Researcher: The target is an ATP-binding protein from Nitrospirota, possibly just one domain of it.

Target sequence: MKETLLEIPSHPKYLSVVRSVIKKLCEIFNVEDSITEDLKLAVDEACTNIIRHAYRDDFTRKISIRLRVSRRRFQAIIEDDGEQTPEQALRGRDLDDVRPGGLGMHFIKKTFDEVRYERHKDINRLTLSREL

Starting nanobody, numbered sequentially along the chain: QVQLQESGGGLVQAGGSLRLSCVASGRQDEYDRMVWFRQAPGKERKFVAAIQRRLIIAAESVKGRFTISRDNAKNTVHLQMNSLKPEDTAVYYCHSYDRWDFDEYWGKGTQVTVSS

The two are predicted to dock like this:
Amino acid sequence: MKETLLEIPSHPKYLSVVRSVIKKLCEIFNVEDSITEDLKLAVDEACTNIIRHAYRDDFTRKISIRLRVSRRRFQAIIEDDGEQTPEQALRGRDLDDVRPGGLGMHFIKKTFDEVRYERHKDINRLTLSREL
Amino acid sequence: QVQLQESGGGLVQAGGSLRLSCVASGRQDEYDRMVWFRQAPGKERKFVAAIQRRLIIAAESVKGRFTISRDNAKNTVHLQMNSLKPEDTAVYYCHSYDRWDFDEYWGKGTQVTVSS
């Protein structure tokens, strides 16, 4: 399986690099522009969650992002060595009960039809998959 | 660094409509999330609707009645509120995230009063 691997510093200013790579990969596989924009936002939100919660705004860490794109499928595998995300945060809250900081997972789940989170030893892995 | 100013609140009878606006000034990023919250007297601030890029999320209590939209040319977010109920009476606040440094910004709010 062919994939593109990025490693970025855990600082929000580098998220635009991730979005640009996703844009280019989606162009190569002729993914519709509206879907491409949704994918860029959702992966951006996932990386933001890592910076804010797994790393507690420690901007000196790294995020590993593997992107697998074909005409039929988009998959992002995002890894960090920060704190594990609690299961309740992965589920999200009812929108009638959400606080300002709790909206990111709702945007992610609106875009991807599979959201899988695993922890192995000291590595957290978030796998985001959708049909195209 | 970001200032948010709401407008469009007022007094309206049940079943009526209002259109709220939130104008953002200062540093803007196309990936900033713009959110409307509301707070009834003595209650917690509650989520109403959010827009980020082209994606929209709304609370179940307002789905189908309220529509959030964004005018990027004017750095303005709107909340079109239709079929208003007395339960919608609240101060409505505009909220944004700065995607560059994760700072949050709030407007001063605009009062919406729905009379029966």

Modeller: Every structure here, and every gain, loss or tie in binding, is computed rather than measured.

Researcher: For the first round, give a verdict on R53K with F102L: tighter, looser, or the same binding?

Modeller: Predicted tighter, so this becomes the working design. In CDR2, Lys53 keeps the arginine's salt bridge to the target's Glu37. In CDR3, Leu102 lies against the target's Pro12, Thr48, Ile51 and Arg52, as phenylalanine did, and adds a backbone hydrogen bond to Arg52. The smaller side chain may let the loop settle closer, though either replacement could be responsible.

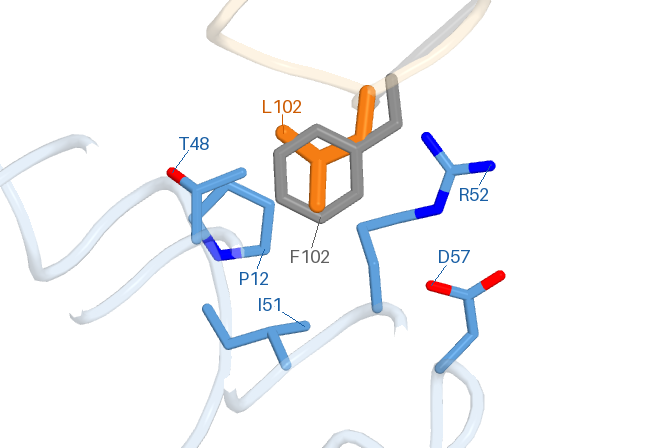
F102L beside target Pro12, Thr48, Ile51 and Arg52, with the old side chain gray, the new one orange and target residues blue. Here and below, any dashes link polar atoms that lie close in one sampled model; some don't hold up in repeat predictions, and the text doesn't count them.

Researcher: Is Y31R with R54W harmful or helpful?

Modeller: Very harmful, by prediction, and we drop both. Tyr31 in CDR1 touched the target's Arg19 and Leu41 and hydrogen-bonded to Glu37 and Lys40, while the binder's Arg54 paired with target Asp38. The variant has no reliable placement, so its contacts can't be read. Losing that pair or bringing positive charge near Arg19 and Lys40 might explain it.

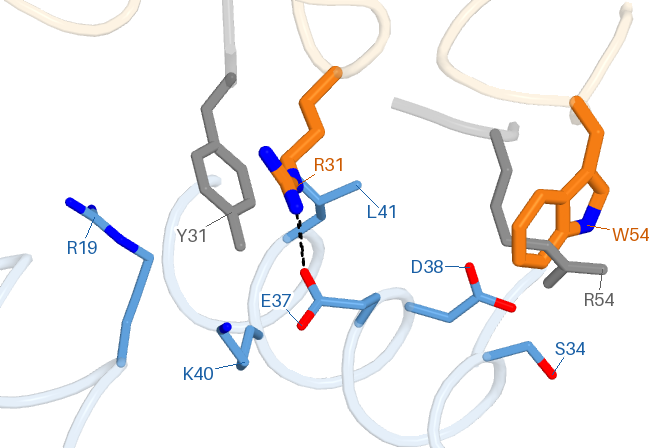
Y31R and R54W with target Arg19, Glu37, Asp38, Lys40 and Leu41.

Researcher: If we swap in R33L and L102W, does the binder hold the target any differently?

Modeller: Yes, it is predicted to lose hold. Leu33 in CDR1 still meets the target's Leu103 and Phe107 but cannot make arginine's salt bridge to Glu45. Trp102 keeps leucine's neighbours and hydrogen-bonds to target Asp57, yet loses the backbone bond to Arg52. The binder's Arg54 also loses its salt bridge. Neither replacement stays.

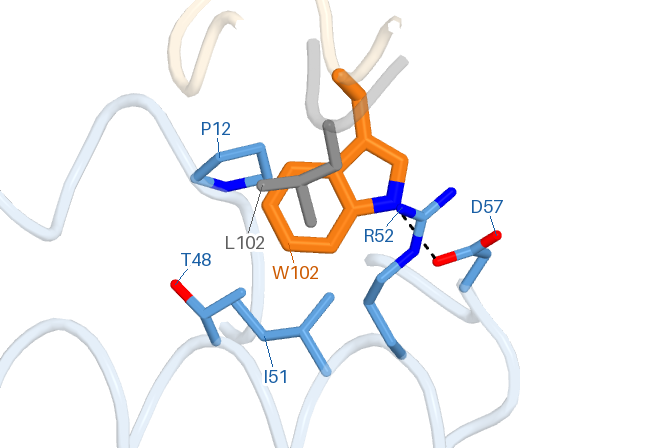
L102W with target Pro12, Thr48, Ile51, Arg52 and Asp57.

Researcher: Would ordering Q52L with D101T give me a better binder than I have now?

Modeller: Yes, a far better one in the predictions, and both join the working design. Leu52 in CDR2 gives up glutamine's hydrogen bond to target Glu45 and instead rests against that residue, Leu41 and Phe107. A hydrocarbon side chain plausibly suits this largely oily patch. Asp101 had no stable contact, and Thr101 only grazes target Pro12, but their shares in the gain can't be separated.

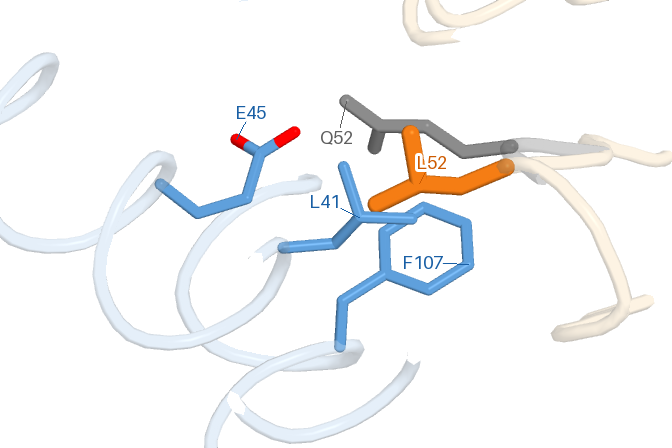
Q52L with target Leu41, Glu45 and Phe107.

Researcher: What is the verdict on R99L alone?

Modeller: Much looser, as modelled. The binder's Arg99 in CDR3 forms salt bridges with the target's Asp44 and Glu45, whereas leucine merely brushes Pro12 and Asp44. That acidic spot probably needs a positive partner, so arginine stays.

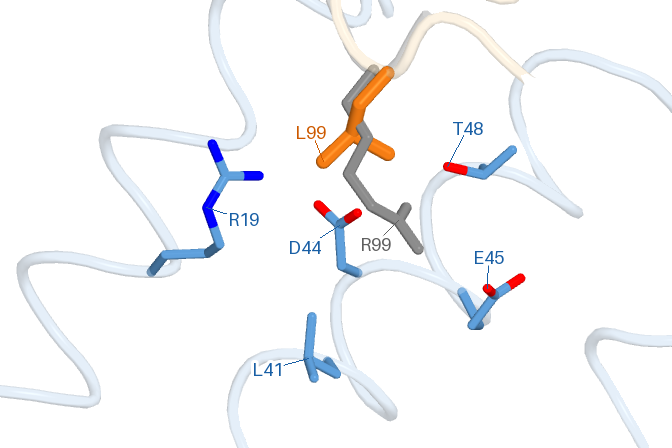
R99L with target Leu41, Asp44, Glu45 and Thr48.

Researcher: Does W100S harm or help?

Modeller: It apparently helps predicted binding, and we carry it forward. Trp100 in CDR3 leaned on the target's Lys13, while Ser100 makes a backbone-to-backbone hydrogen bond with it. Removing the bulky ring may let the main chains approach, even though the binder's Glu30 now lies near the like-charged target Glu37.

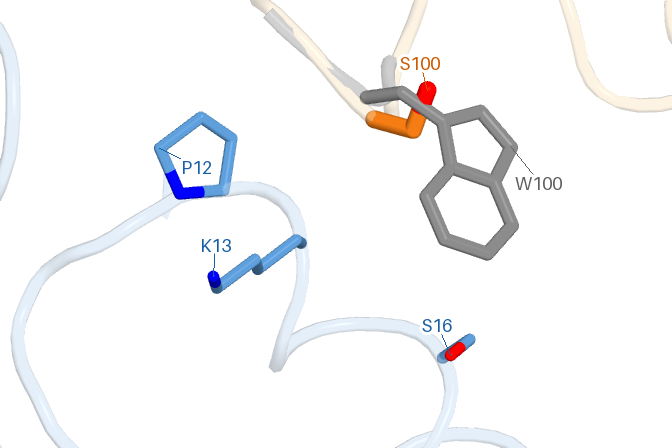
W100S with target Pro12, Lys13 and Ser16.

Researcher: Does the hold change if we swap in L55I and R99L?

Modeller: Yes, the computed hold weakens greatly, and the working design stands. In CDR2, Ile55 keeps leucine's contact with target Phe107 but trades Asp38 for Lys110. Leu99 touches target Glu45, with arginine's salt bridges gone. R99L alone was already very costly, so this says little about isoleucine.

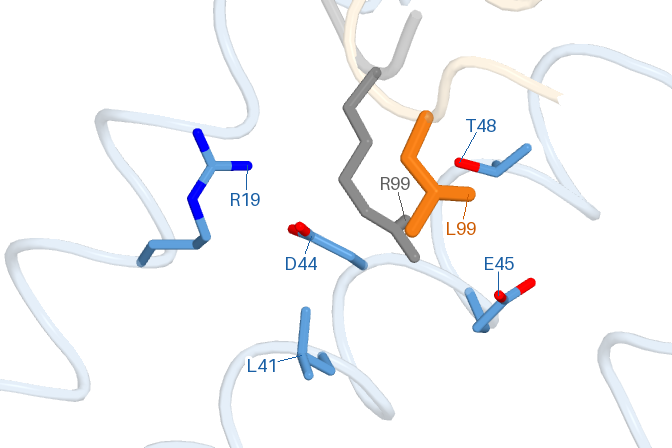
R99L with target Leu41, Asp44, Glu45 and Thr48.

Researcher: Would ordering Y31T, K53G, I56T and I57L together get me a better binder?

Modeller: Yes, a better binder is expected, and this becomes the working design. Thr31 keeps contact with target Leu41 but loses tyrosine's hydrogen bonds, and Gly53 gives up the salt bridge to target Glu37. Thr56, like isoleucine, only skims the target. Leu57 in CDR2 stays against the target's His106 and Phe107, exchanging Lys110 for Leu95. The binder's Arg99 keeps its bridge to Asp44 but loses the one to Glu45. These contacts don't readily explain the gain, though they suggest the bonds to Glu37 are dispensable.

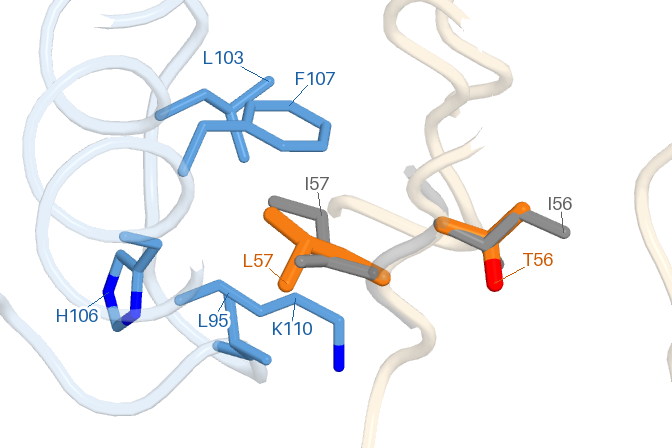
I57L and I56T with target Leu95, His106, Phe107 and Lys110.

Researcher: Tighter, looser or the same with L57F and R99G?

Modeller: Far looser in the model, so neither is kept. Phe57 retains leucine's contacts and adds target Lys110. Gly99 has no side chain to pair with target Asp44, and the binder's Arg33 and Ala50 lose touch with Phe107. The missing arginine is a likely cause, although the larger ring might also crowd its neighbours.

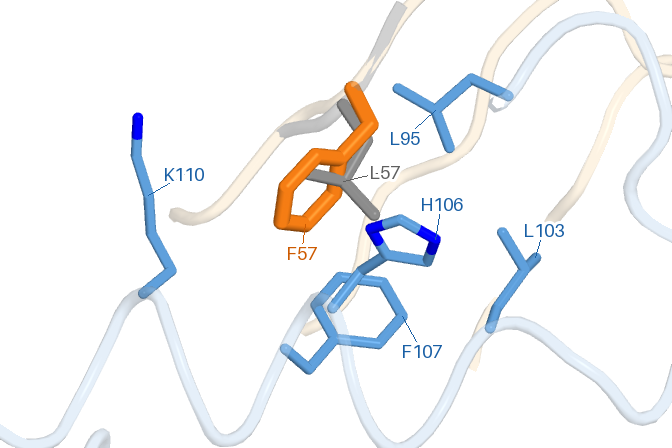
L57F with target Leu95, His106, Phe107 and Lys110.

Researcher: Are L52G and T56Y harmful or helpful?

Modeller: Harmful, the predictions suggest, and we leave them out. Gly52 retains only faint contact where leucine filled the space by target Leu41, Glu45 and Phe107. Tyr56 gains a backbone hydrogen bond with target Lys110, but the binder's Arg54 loses its salt bridge to Asp38. Emptying the oily patch may cost more than the new bond returns.

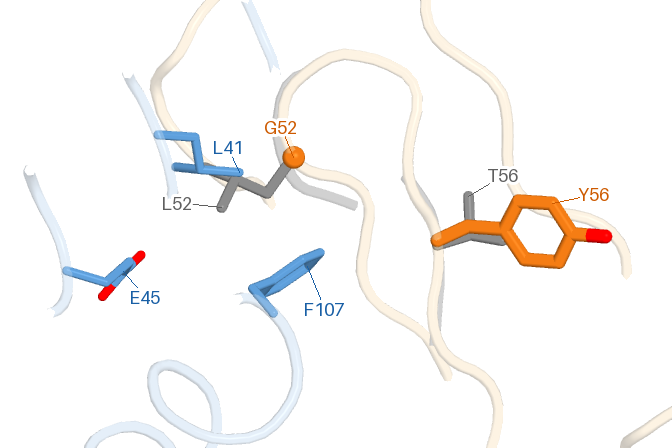
L52G and T56Y with target Leu41, Glu45 and Phe107.

Researcher: If we swap in L55Y and L102M, is the hold any different?

Modeller: Yes, it is modelled as weaker, so both leucines stay. Tyr55 keeps the target's Asp38 and Phe107, adds a hydrogen bond to Asp38, and reaches Lys110 and Thr111. Met102 retains the backbone bond to target Arg52, but its side chain leaves that residue for Phe59. The binder's Ser61 loses its backbone bond to target Asp96. With so much gained, the contacts give no clear reason for the decline.

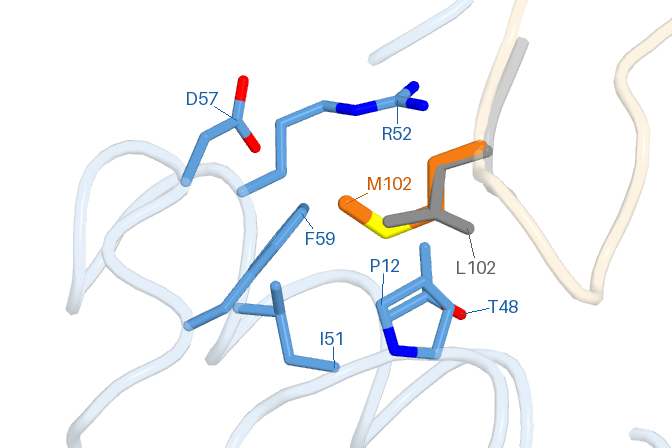
L102M with target Pro12, Thr48, Ile51, Arg52 and Phe59.

Researcher: Would an order for L57K, A59T, R99Q and E104S improve on what I have?

Modeller: No, it is predicted to be a far worse binder, and none is adopted. Lys57 keeps target Phe107 but loses Leu95 and His106. Thr59 hydrogen-bonds to target Asp96, which alanine simply touched, while the binder's Glu60 and Ser61 lose their backbone bonds there. Gln99 hydrogen-bonds to target Glu45 and Thr48 instead of pairing with Asp44, and Ser104 drops glutamate's salt bridge to target Arg52. Neutral hydrogen bonds may be poor substitutes for charge pairs, but the losses are too widespread to assign blame.

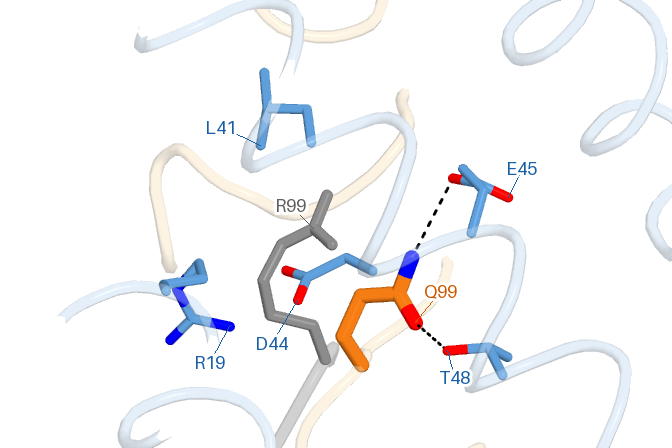
R99Q with target Asp44, Glu45 and Thr48.

Researcher: What is the verdict on R99L alone in the present working design?

Modeller: Looser, by prediction, so arginine remains. Leu99 touches target Asp44 without a salt bridge, and the binder's Ser100 and Leu102 lose their backbone bonds to Lys13 and Arg52. Arginine thus seems to steady the loop, which appears to outweigh its closeness to the target's positive Arg19.

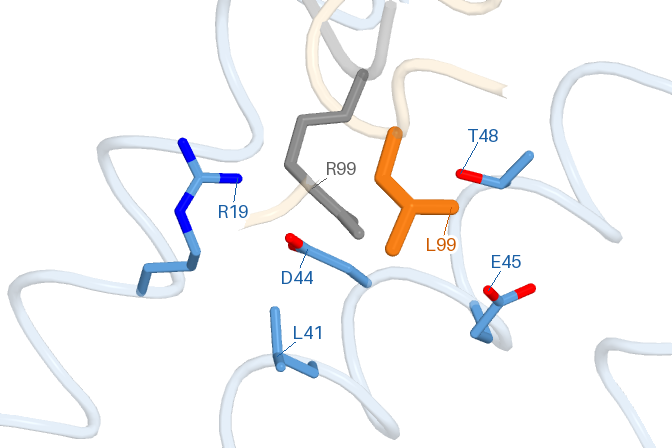
R99L with target Arg19, Asp44, Glu45 and Thr48.

Researcher: Is the combination of L55P, A59G, Y97Q and S100G harmful or helpful?

Modeller: Apparently harmful in the model, and it is set aside. Pro55 keeps target Phe107 but exchanges Asp38 for Lys110, and Gly59 loosens alanine's contact with target Asp96. Gln97 in CDR3 loses tyrosine's hydrogen bond to target Glu45, while Gly100 preserves the backbone bond to Lys13. Small losses may add up, and proline could also strain CDR2.

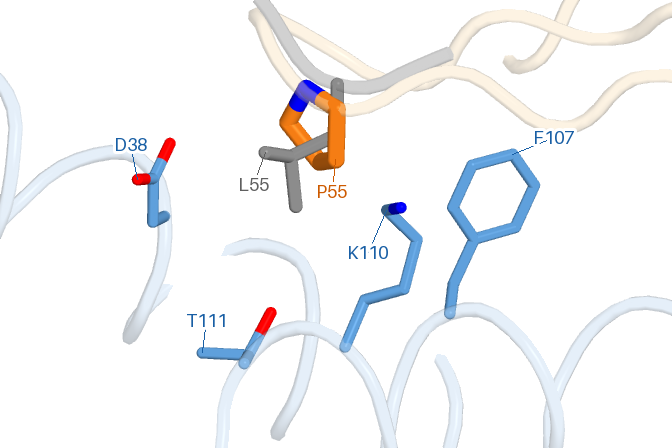
L55P with target Asp38, Phe107, Lys110 and Thr111.

Researcher: Does swapping in just L102A alter the hold?

Modeller: Yes, the predicted hold weakens, and we keep leucine. Alanine only grazes the target's Pro12 and Arg52, losing Thr48, Ile51 and the backbone bond. The binder's Tyr97 also loses its bond to target Glu45. With this replacement isolated, the likely lesson is that the site needs enough nonpolar bulk to fill it.

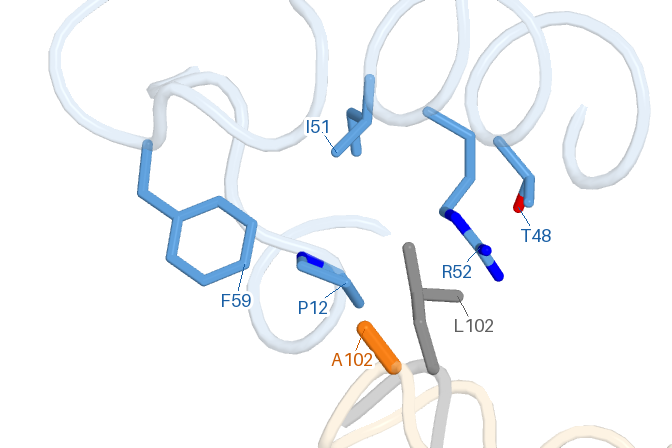
L102A with target Pro12, Thr48, Ile51 and Arg52.

Researcher: Would ordering T31F, Y97R, S100G and D103S give me a better binder?

Modeller: No, a roughly equivalent one is expected, so the working design is unchanged. Phe31 adds target Glu37 to threonine's contact with Leu41, and Arg97 turns tyrosine's hydrogen bond to target Glu45 into a salt bridge. Gly100 loses the backbone bond to target Lys13, and Ser103 gives up aspartate's faint contact with Arg52. Gains and losses may cancel.

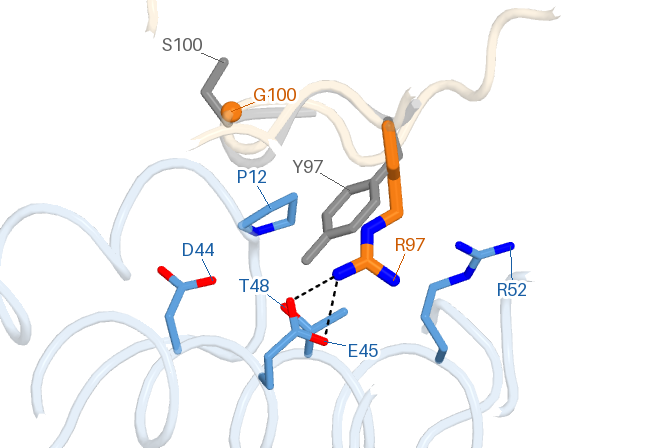
Y97R and S100G with target Pro12, Asp44, Glu45 and Arg52.

Researcher: Give a verdict on R33Q, S100G, T101S and L102Y.

Modeller: Computed to be looser, and none is retained. Gln33 still meets the target's Leu103 and Phe107, but loses arginine's salt bridge to Glu45 and its hydrogen bond to the Pro100 backbone. Gly100 loses the bond to target Lys13, and Ser101 grazes Pro12 as threonine did. Tyr102 keeps leucine's neighbours, trading the backbone bond to target Arg52 for a hydrogen bond to Thr48. As in round three, removing Arg33 comes with an aromatic at 102, so either could be at fault.

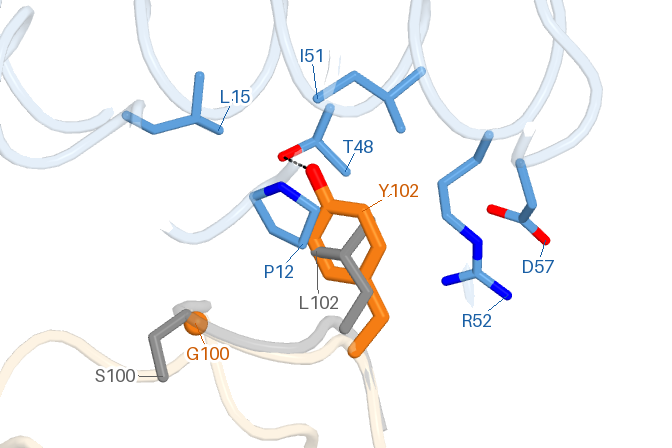
L102Y and S100G with target Pro12, Thr48, Ile51 and Arg52.

Researcher: Do Y97H and S100A harm or help?

Modeller: Neither, apparently, as predicted binding is about the same, and the working design stands. His97 loses tyrosine's bond to target Glu45 and only brushes Arg52. Ala100 keeps the backbone bond to target Lys13, which needs no serine hydroxyl. Both positions seem to allow some variation.

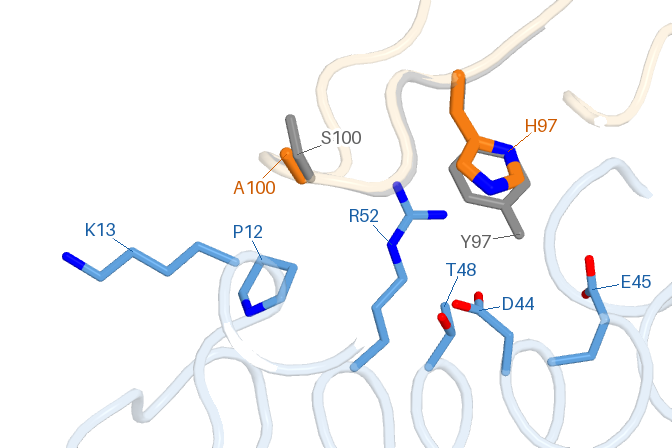
S100A and Y97H with target Pro12, Lys13, Glu45 and Arg52.

Researcher: Which design is best overall?

Modeller: The one from round eight, predicted to bind far better than the start, with a confidently modelled interface. It carries Y31T, Q52L, R53G, I56T, I57L, W100S, D101T and F102L.

Final sequence: QVQLQESGGGLVQAGGSLRLSCVASGRQDETDRMVWFRQAPGKERKFVAAILGRLTLAAESVKGRFTISRDNAKNTVHLQMNSLKPEDTAVYYCHSYDRSTLDEYWGKGTQVTVSS

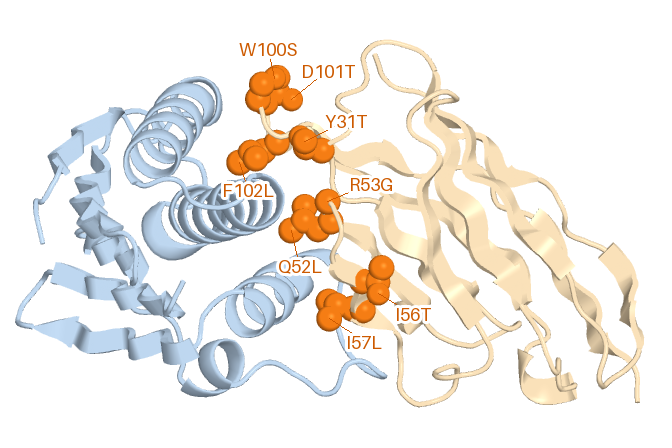
The whole final complex, with the target pale blue, the binder pale orange and side chains that differ from the start as orange spheres.

Researcher: What does this target want from a binder?

Modeller: The predictions favor positive charge facing its acidic helix: the binder's Arg99 at Asp44 and, on less direct evidence, Arg33 at Glu45 and Arg54 at Asp38. They favor leucines at binder positions 52, 55 and 57 around the target's Phe107, though these were only changed alongside other residues. In CDR3, they favor leucine at 102 against the target's Pro12, Thr48, Ile51 and Arg52, and a small residue such as serine or alanine at 100, whose backbone can bond to Lys13. The binder's framework also takes part, with Phe37, Phe47 and Trp106 against the target's stretch from Leu95 to Leu103, but no replacement probes it.

Binder positions 31 and 97 look more forgiving. The predictions argue most clearly against removing Arg99, shrinking Leu102 to alanine or putting tryptophan at 100, and they give no reason to choose a larger side chain merely because it touches more of the target.